The starting design was an antibody Fv modelled against an addiction module antidote protein of the HigA family, from Enterobacterales. Every structure and binding effect described here was predicted by computation, not measured.

Target sequence: MTKHNPPHAGEIIADIMEDLDIGIRELARALAVAPSSASHMVAGLTSITPEMAIKLSAVLGSTPAMWLRIQAAYDLDRAEKAVDLSVLNSRYKPEPL

Starting design: VH: EVQLVESGGGLVQPGGSLRLSCAASGYAFDPNPLNWVRQAPGKGLEWVGWIGIGTGRPTYAADFKRRFTFSLDTSKSTAYLQMNSLRAEDTAVYYCAKYVPIDPPRNIYEIVWGQGTLVTVSS VL: DIQLTQSPSSLSASVGDRVTITCSASQDVDNDLNWYQQKPGKAPKVLIYFADNLSSGVPSRFSGSGSGTDFTLTISSLQPEDFATYYCQQVLELPYTFGQGTKVEIK

Here is the predicted structure of the unmutated complex.
């Protein structure tokens, strides 16, 4: 079941940063990225790449797969609001049992 | 098209309370932070804080932590700013603002602002 | 907190002039600096985001440059609709902060 309004990974990262009492520069150093890269991610402006998912797992915990699933849920929610299903051909979809 | 519309401003006495609304239409309630910014008459812009649309978790600038509360009603695509213990220096136009992704693979974004709502704190 | 200082605080210019506004940050903000235009009674409008990206629908006479601590907004040929107040904003660290503004007036 799709969650209502799934968060960008950046919102979750911001929550962890607040709990750890760290700022953008500290996070950027831990991830070995530029401060602006960390800032854009936390603001929800950039997608979590597989490389970043590995870094986030190593630095903040969880797994790379979990970080990627958070990103996919966010992306899917946005795409569902933009894609017009009424223009699609569903002739190949199996019938429900 | 994305739009933000503030409402709820008005005249209130010192010590009073007021709740502002920021109604979003189009894709404006996408899960990325919604910012509140204010501007006192004849003065510059001041960031009040933001609220994560997906998590509902607020972050406040230090001066506002005790008196201002952000909240959401996602079913109405609306963010709220509850202001308590208002002072004369809280007189300002209050804006909501957020990034709206236009073409993220090409790093094309829009920053959408509402038109603002005036809060006047005066005897 | 990161302080932003704009220069000049105000200027007078004629239609067709090249106008340059600077923004200096108290700390390195990488390229995380936005420029806004505000007309009286109106909300700010983004012109430039992340130092040098022109926002959609903004005329190409506007451009931004700089990184680190020193940033510039340039209007290559001033038009009548460009008389306004301009603000820079850093978006690297919370709390986000704004410059004091630069008022561009008709000469």
């Amino acid at each position: 079941m799709t969650k209502h309004n799934p968060p960008h990974a950046g919102e979750i990262i911001a929550d962890i940063m607040e709990d750890l009492d760290i700022g953008i520069r500290e996070l950027a150093r831990a991830l070995a990225v530029a401060p602006s890269s960390a800032s854009h991610m936390v603001a929800g402006l950039t997608s979590i790449t597989p490389e970043m998912a590995i870094k986030l797992s190593a630095v903040l915990g969880s797994t790379p797969a979990m970080w990627l699933r958070i990103q996919a849920a966010y992306d899917l929610d946005r795409a569902e609001k933009a894609v017009d299903l009424s223009v699609l051909n569903s002739r190949y979809k199996p019938e429900p049992l | 098209e994305v739009q933000l519309v503030e409402s709820g401003g008005g005249l209130v006495q010192p010590g009073g309370s007021l709740r502002l609304s920021c109604a979003a239409s189009g894709y404006a309630f996408d899960p990325n932070p919604l910012n509140w910014v204010r501007q006192a008459p004849g003065k510059g812009l001041e960031w009040v804080g933001w609220i994560g649309i997906g998590t509902g978790r607020p972050t406040y600038a230090a001066d506002f932590k005790r008196r201002f509360t952000f909240s959401l009603d996602t079913s109405k695509s609306t963010a709220y700013l509850q202001m308590n213990s208002l002072r004369a220096e809280d007189t300002a136009v209050y804006y909501c603002a957020k990034y709206v992704p236009i073409d993220p693979p090409r790093n094309i974004y829009e920053i959408v602002w509402g038109q603002g709502t005036l809060v006047t704190v005066s005897s | 907190d990161i302080q932003l200082t704009q220069s000049p605080s105000s200027l007078s210019a004629s239609v067709g002039d090249r106008v340059t506004i600077t923004c200096s940050a108290s700390q390195d903000v990488d390229n995380d600096l936005n420029w806004y235009q505000q007309k009286p009674g109106k909300a700010p409008k983004v012109l430039i985001y992340f130092a040098d990206n022109l926002s959609s629908g903004v005329p190409s006479r506007f451009s931004g440059s700089g990184s680190g601590t020193d940033f510039t907004l340039t209007i290559s040929s001033l038009q009548p609709e460009d008389f306004a107040t301009y603000y820079c904003q850093q978006v690297l660290e919370l709390p986000y902060t704004f410059g004091q503004g630069t008022k561009v007036e008709i000469k």

Numbering runs sequentially along each chain rather than by an antibody scheme. Binder residues are marked VH or VL, and unmarked residues belong to the target.

In the first VH loop, VH Tyr27 rested on Lys81, VH Asp30 bonded to Tyr74 and Arg78, and VH Pro31 lay against Asn5, Pro6 and Tyr74. In the second, VH Gly54 and VH Thr55 hydrogen-bonded to Glu11, while VH Arg57 met three acidic residues further along that helix. The third covered Leu45 with two tyrosines. The VL loops gathered around Pro35, Ser36, Ser39 and His40, and also reached Arg25 and Leu45.

## Mutant 1: VL 92

VL Leu92→Asn rendered the binder less potent in predicted binding. The leucine had lain against Pro35 and Ser36, with its backbone hydrogen-bonded to Ser39. The mutant could not be placed reliably, but a polar amide was probably a poor substitute for leucine against a proline ring.

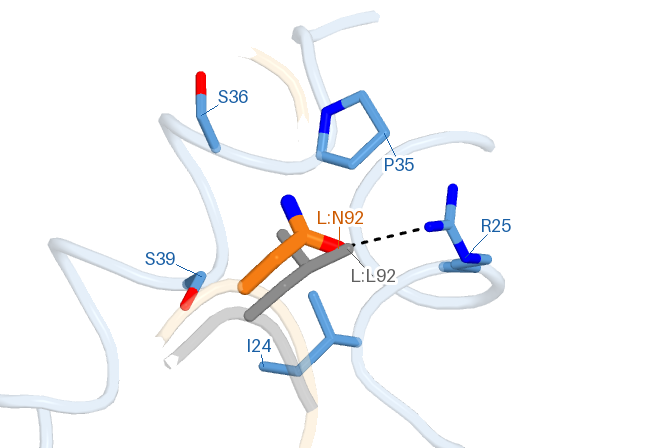
VL Leu92→Asn near Pro35, Ser36 and Ser39, with the old side chain gray, the new one orange and target residues blue. Each close-up shows one of several predicted models, with close polar atoms joined by dashes; some don't hold up in repeat predictions, and the text doesn't count them.

## Mutant 2: VH 109 and VL 32

Here VH Tyr109→Ile and VL Asp32→Leu were examined. Predicted binding was diminished, and the pose became uncertain. The tyrosine had hydrogen-bonded to the Leu45 backbone, and the aspartate to Ser39 and His40. Aliphatic side chains cannot make such bonds, so either swap could have been responsible.

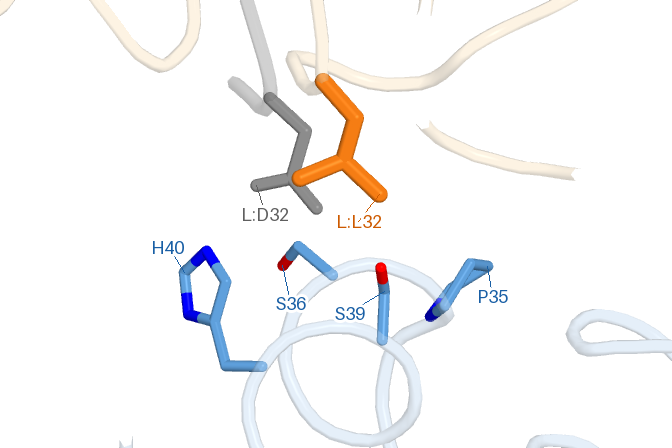
VL Asp32→Leu beside Ser36, Ser39 and His40.

## Mutant 3: VH 57 and VL 27

It seemed that VH Arg57→Gly and VL Gln27→Ala, placed in the current lead, were unfavorable to computed binding. No dependable pose emerged. The arginine had formed salt bridges with Asp15, Glu18 and Asp19, whereas the glutamine had only grazed Arg25. Losing the positive charge was the likelier cause, though neither swap was tried alone.

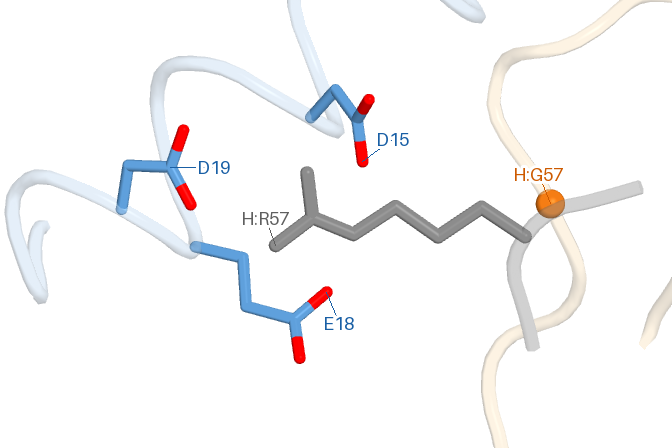
VH Arg57→Gly with Asp15, Glu18 and Asp19.

## Mutant 4: VH 27 and VH 101

With VH Tyr27→Asp and VH Pro101→Tyr, the binder was predicted to bind about as tightly as before. The aspartate gave up the contact with Lys81, while the new tyrosine settled against Arg78, which the proline had hardly reached. A loss and a gain may have cancelled. The starting design remained the current lead.

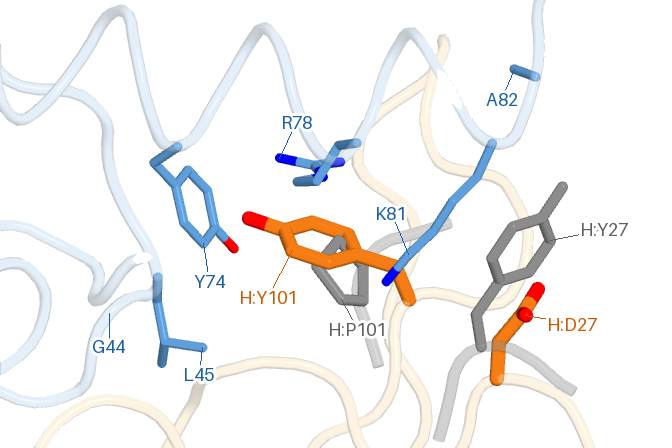
VH Pro101→Tyr and VH Tyr27→Asp with Leu45, Tyr74, Arg78 and Lys81.

## Mutant 5: VH 27 and VL 92

VH Tyr27→Phe with VL Leu92→Phe left the binder far less potent in modelled binding, with no trustworthy placement. The first swap merely removed a hydroxyl from the ring lying on Lys81. The second introduced a rigid ring where leucine had fitted against Pro35 and Ser36, and may have crowded that spot.

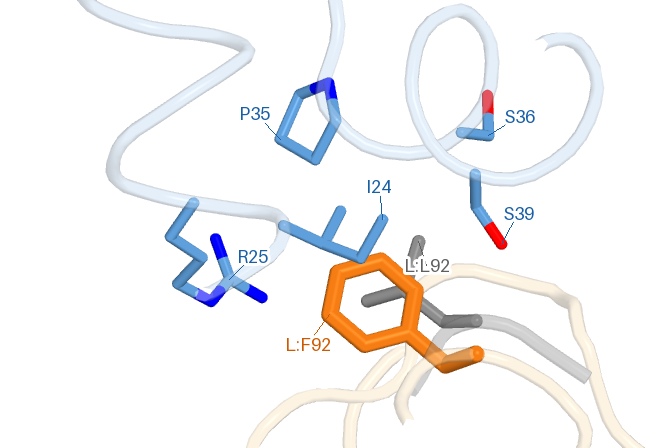
VL Leu92→Phe near Ile24, Pro35 and Ser36.

## Mutant 6: VH 54 and VH 99

This mutant combined VH Gly54→Tyr and VH Tyr99→Asn. Computed binding was greatly diminished, and the new contacts could not be established. The glycine backbone had bonded to Glu11, and VH Tyr99 had leaned on Leu45. Glycine allows close approaches and unusual turns that a bulky replacement might prevent, although reduced cover for Leu45 could also have mattered.

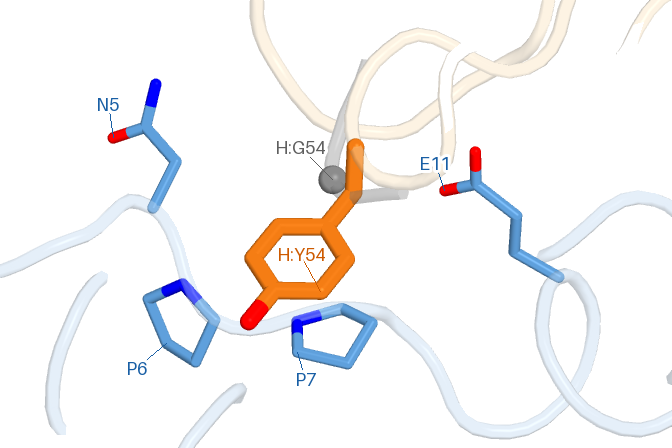
VH Gly54→Tyr beside Asn5, Pro6, Pro7 and Glu11.

## Mutant 7: VH 54 and VL 30

In the current lead, VH Gly54→Thr and VL Asp30→Asn seemed highly unfavorable to predicted binding. The complex had no clear arrangement. Branched threonine may have distorted the backbone facing Glu11, while neutral asparagine may have weakened the hydrogen bonds that aspartate had made to the backbone and side chain of Ser36.

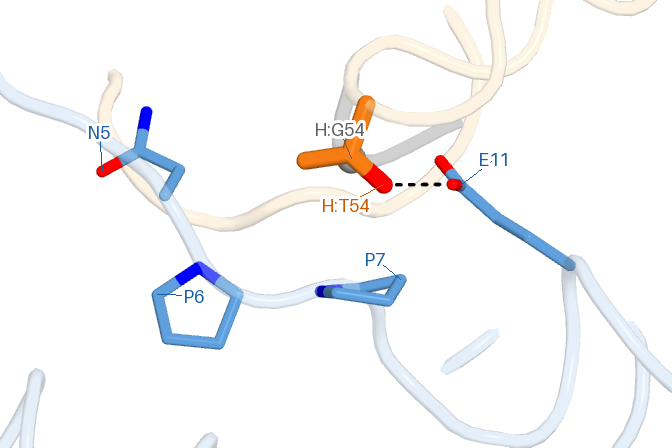
VH Gly54→Thr near Pro7 and Glu11.

## Mutant 8: VH 99 and VL 93

With VH Tyr99→Phe and VL Glu93→Arg, the binder was expected to bind much less tightly. Its position was unresolved. Phenylalanine preserved the ring that had touched Leu45, but arginine reversed the charge of a residue salt-bridged to Arg25. Repulsion between the two arginines was a plausible explanation, though not tested separately.

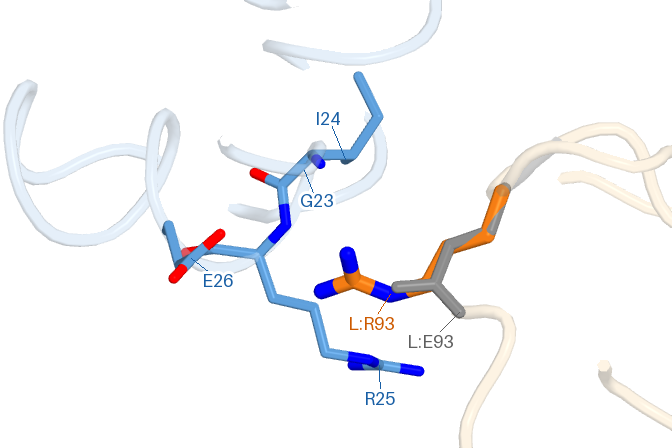
VL Glu93→Arg near Ile24 and Arg25, overlaid on the current lead's pose.

## Mutant 9: VH 99

VH Tyr99→Gln rendered the binder more potent in predicted binding. Both side chains rested on Leu45, so the contacts did not explain the gain. Glutamine is slimmer and more flexible, and may have fitted more comfortably while still offering methylene groups to the leucine. This mutant became the current lead.

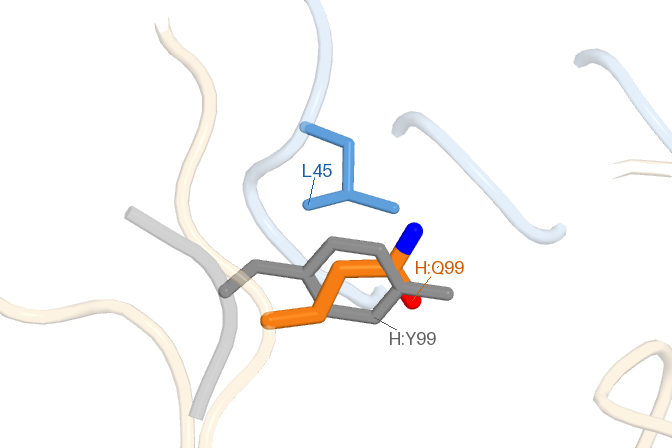
VH Tyr99→Gln beside Leu45.

## Mutant 10: VH 27 and VH 32

Here VH Tyr27→Arg and VH Asn32→His were examined, and modelled binding was diminished. Histidine kept the asparagine's bond to the Gly44 backbone, added packing there and on Tyr74, and hydrogen-bonded to Tyr74. Arginine lost the tyrosine's contact with Lys81, perhaps through charge repulsion. Elsewhere, VH Arg57 gained a bond to the Asp15 backbone and VH Thr55 lost one to Glu11. The added contacts apparently did not offset the costs.

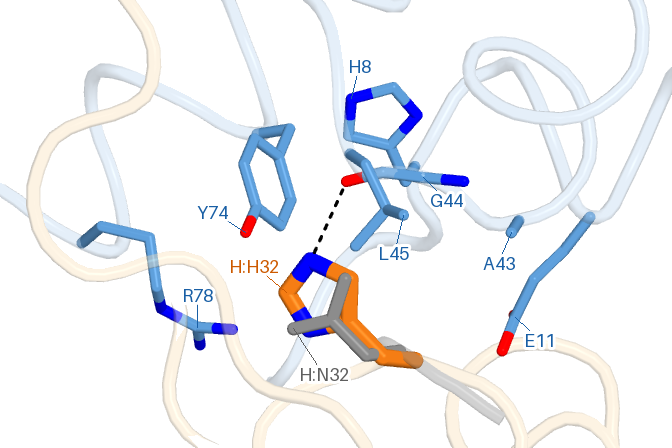
VH Asn32→His with Glu11, Gly44 and Tyr74.

## Mutant 11: VH 29 and VH 54

VH Phe29→Arg and VH Gly54→Lys, placed in the current lead, seemed very unfavorable to computed binding. No reliable pose was found. Both original residues had bonded through their backbones, to Asn5 and Glu11 respectively, so loop shape may have suffered. Offering a positive charge near Glu11 did not rescue the pair.

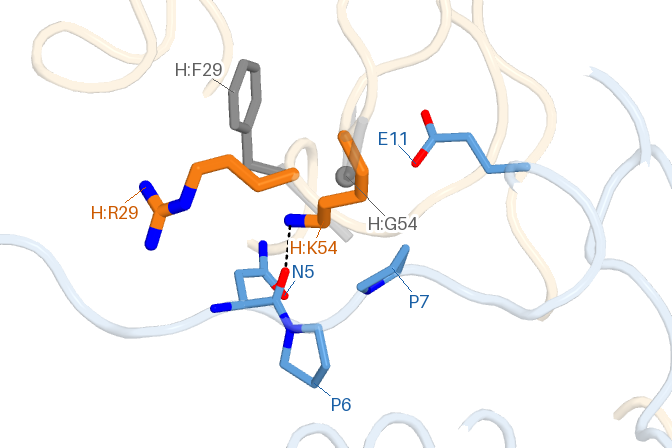
VH Gly54→Lys and VH Phe29→Arg with Asn5, Pro7 and Glu11.

## Mutant 12: VH 104 and VL 92

With VH Pro104→Gly and VL Leu92→Asn, the binder was predicted to bind far less tightly, and its placement was doubtful. The asparagine, which removed the leucine lying on Pro35 and Ser36, had already been unfavorable alone. The proline had only brushed Leu45, but glycine may have added a cost by loosening the loop.

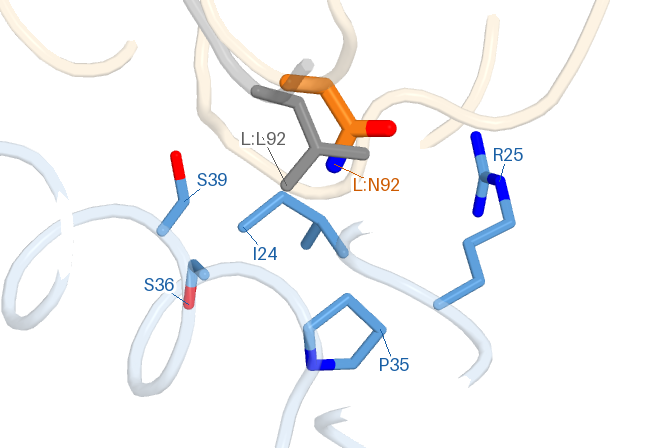
VL Leu92→Asn near Pro35, Ser36 and Ser39, superimposed on the current lead's pose.

## Mutant 13: VH 29 and VL 92

VH Phe29→Leu with VL Leu92→Glu made the binder much less potent in computed binding. The new contacts were uncertain. Leucine could in principle keep the phenylalanine's backbone bond to Asn5, whereas glutamate brought a charge to the site against Pro35, where shedding water would probably be costly.

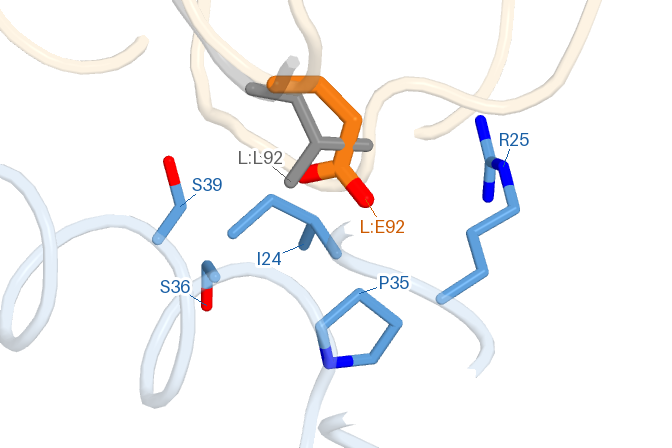
VL Leu92→Glu near Ile24, Pro35 and Ser36, drawn in the current lead's pose.

## Mutant 14: VL 92

VL Leu92→Ser was examined alone. Predicted binding fell sharply, leaving no well-defined pose. Serine has the same backbone groups to offer Ser39 but little surface for Pro35 and Ser36, which suggested that the leucine side chain itself mattered.

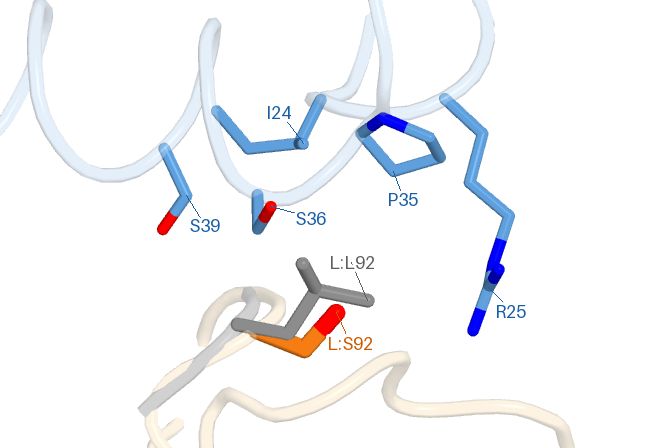
VL Leu92→Ser with Pro35, Ser36 and Ser39, overlaid on the current lead's pose.

## Mutant 15: VH 32 and VH 109

It seemed that VH Asn32→Ala and VH Tyr109→Phe were together unfavorable to modelled binding. Alanine lost the hydrogen bond to the Gly44 backbone and made no lasting contact. Phenylalanine stayed against Leu45 but lacked the hydroxyl that had bonded to its backbone. This target loop thus appeared to benefit from a polar partner as well as nonpolar cover.

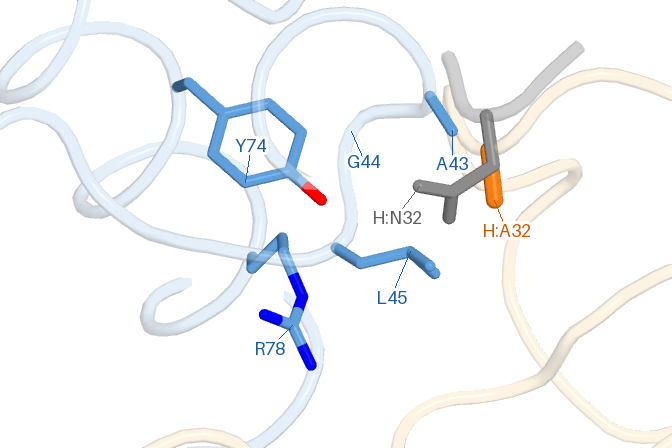
VH Asn32→Ala near Ala43, Gly44 and Leu45.

## Mutant 16: VH 101 and VL 92

With VH Pro101→Lys and VL Leu92→Asn, the binder was expected to bind far less tightly, and it could not be positioned with confidence. The proline had lightly touched Gly44, Leu45, Tyr74 and Arg78, and lysine may have been repelled by that arginine. Removing the leucine from Pro35 and Ser36 again probably contributed.

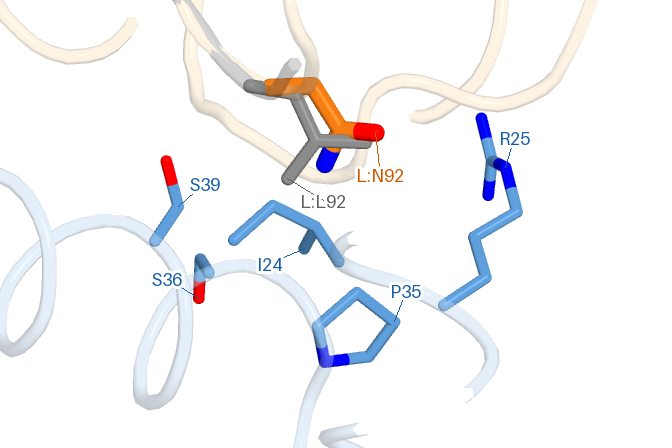
VL Leu92→Asn beside Pro35 and Ser36, shown in the current lead's pose.

## Mutant 17: VH 31 and VH 33

VH Pro31→Gln with VH Pro33→Phe rendered the binder more potent in predicted binding. Phenylalanine kept the contact with Ala43 and extended to Glu11. Glutamine gave up the proline's packing on Asn5, Pro7 and Tyr74, and only skimmed Glu11, Tyr74 and Arg78. Elsewhere, VL Gln27 gained a hydrogen bond to Arg25, and VH Phe29 lost its backbone bond to Asn5. The larger ring was the likelier source of the gain, though it was not tested alone. Both swaps passed into the current lead.

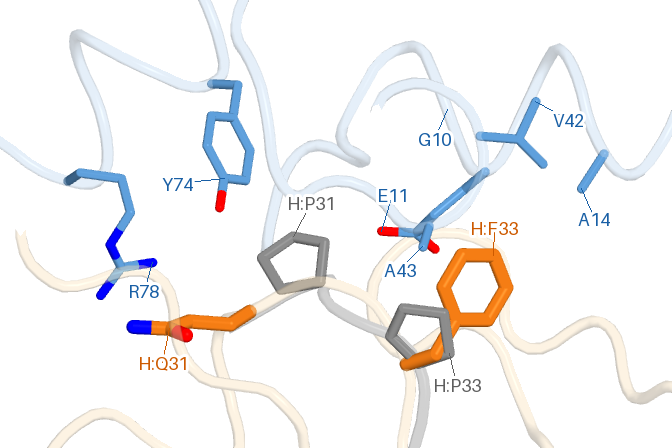
VH Pro31→Gln and VH Pro33→Phe with Glu11, Ala43, Tyr74 and Arg78.

## Mutant 18: VH 31 and VH 58

Here VH Gln31→Pro and VH Pro58→Gly were examined. Computed binding was enhanced. The restored proline replaced glutamine's glancing contacts with packing on Asn5, Pro6, Pro7 and Tyr74, while VH position 58 scarcely reached Glu18 before or after. VH Asn32 gained a backbone bond to Glu11 and VH Pro101 settled on Leu45, although VH Tyr109 lost its bond to the Leu45 backbone. Renewed packing, extra freedom from glycine, or both may have helped. This mutant became the current lead.

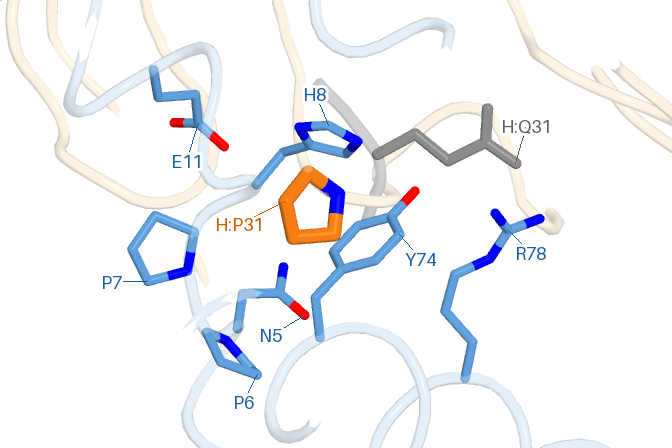
VH Gln31→Pro with Asn5, Pro6, Pro7 and Tyr74.

## The resulting design

Mutant 18 was the best overall, with a confidently modelled interface and far better predicted binding than the start. It differed from the starting design by VH Pro33→Phe, VH Pro58→Gly and VH Tyr99→Gln.

Final design: VH: EVQLVESGGGLVQPGGSLRLSCAASGYAFDPNFLNWVRQAPGKGLEWVGWIGIGTGRGTYAADFKRRFTFSLDTSKSTAYLQMNSLRAEDTAVYYCAKQVPIDPPRNIYEIVWGQGTLVTVSS VL: DIQLTQSPSSLSASVGDRVTITCSASQDVDNDLNWYQQKPGKAPKVLIYFADNLSSGVPSRFSGSGSGTDFTLTISSLQPEDFATYYCQQVLELPYTFGQGTKVEIK

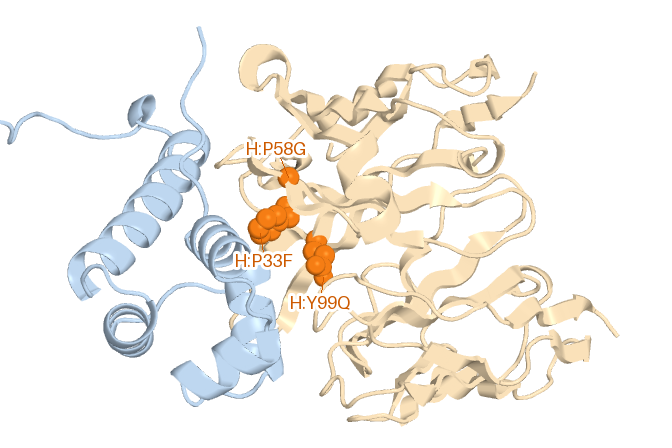
The whole final complex, with the target pale blue, the binder pale orange and side chains that differ from the start as orange spheres.

## What the predictions favored

Near the target's N terminus, the predictions favored a compact proline at VH 31 together with an aromatic ring at VH 33, which finally covered Gly10, Glu11, Ala14 and Ala43. Glu11 was held by backbone hydrogen bonds from VH 32 and VH 53 to 55. Every mutant that replaced VH Gly54 fared far worse, although each carried a second swap.

Around Gly44 and Leu45, the favored combination was a hydrogen-bonding asparagine at VH 32 with packing from VH Gln99, VH Pro101 and VH Tyr109. Glutamine over tyrosine at VH 99 was the only gain traced to a single swap.

The clearest preference was for a medium-sized aliphatic side chain at VL 92, where leucine met Ile24, Pro35 and Ser36. Asparagine and serine each reduced predicted binding alone, as did pairs containing phenylalanine or glutamate there. Nearby, VL Asp30 and VL Asp32 supplied hydrogen bonds to Ser36 and His40.

The best design also matched charges: VH Arg57 with Asp15, Glu18 and Asp19, VH Asp30 with Arg78 and Lys81, and VL Glu93 with Arg25. With the caution that much of the evidence came from paired swaps, the predictions argued against removing the charge at VH 57, reversing it at VL 93, adding a side chain at VH 54, stripping polar groups from VH 32 or VL 32, and above all replacing VL Leu92.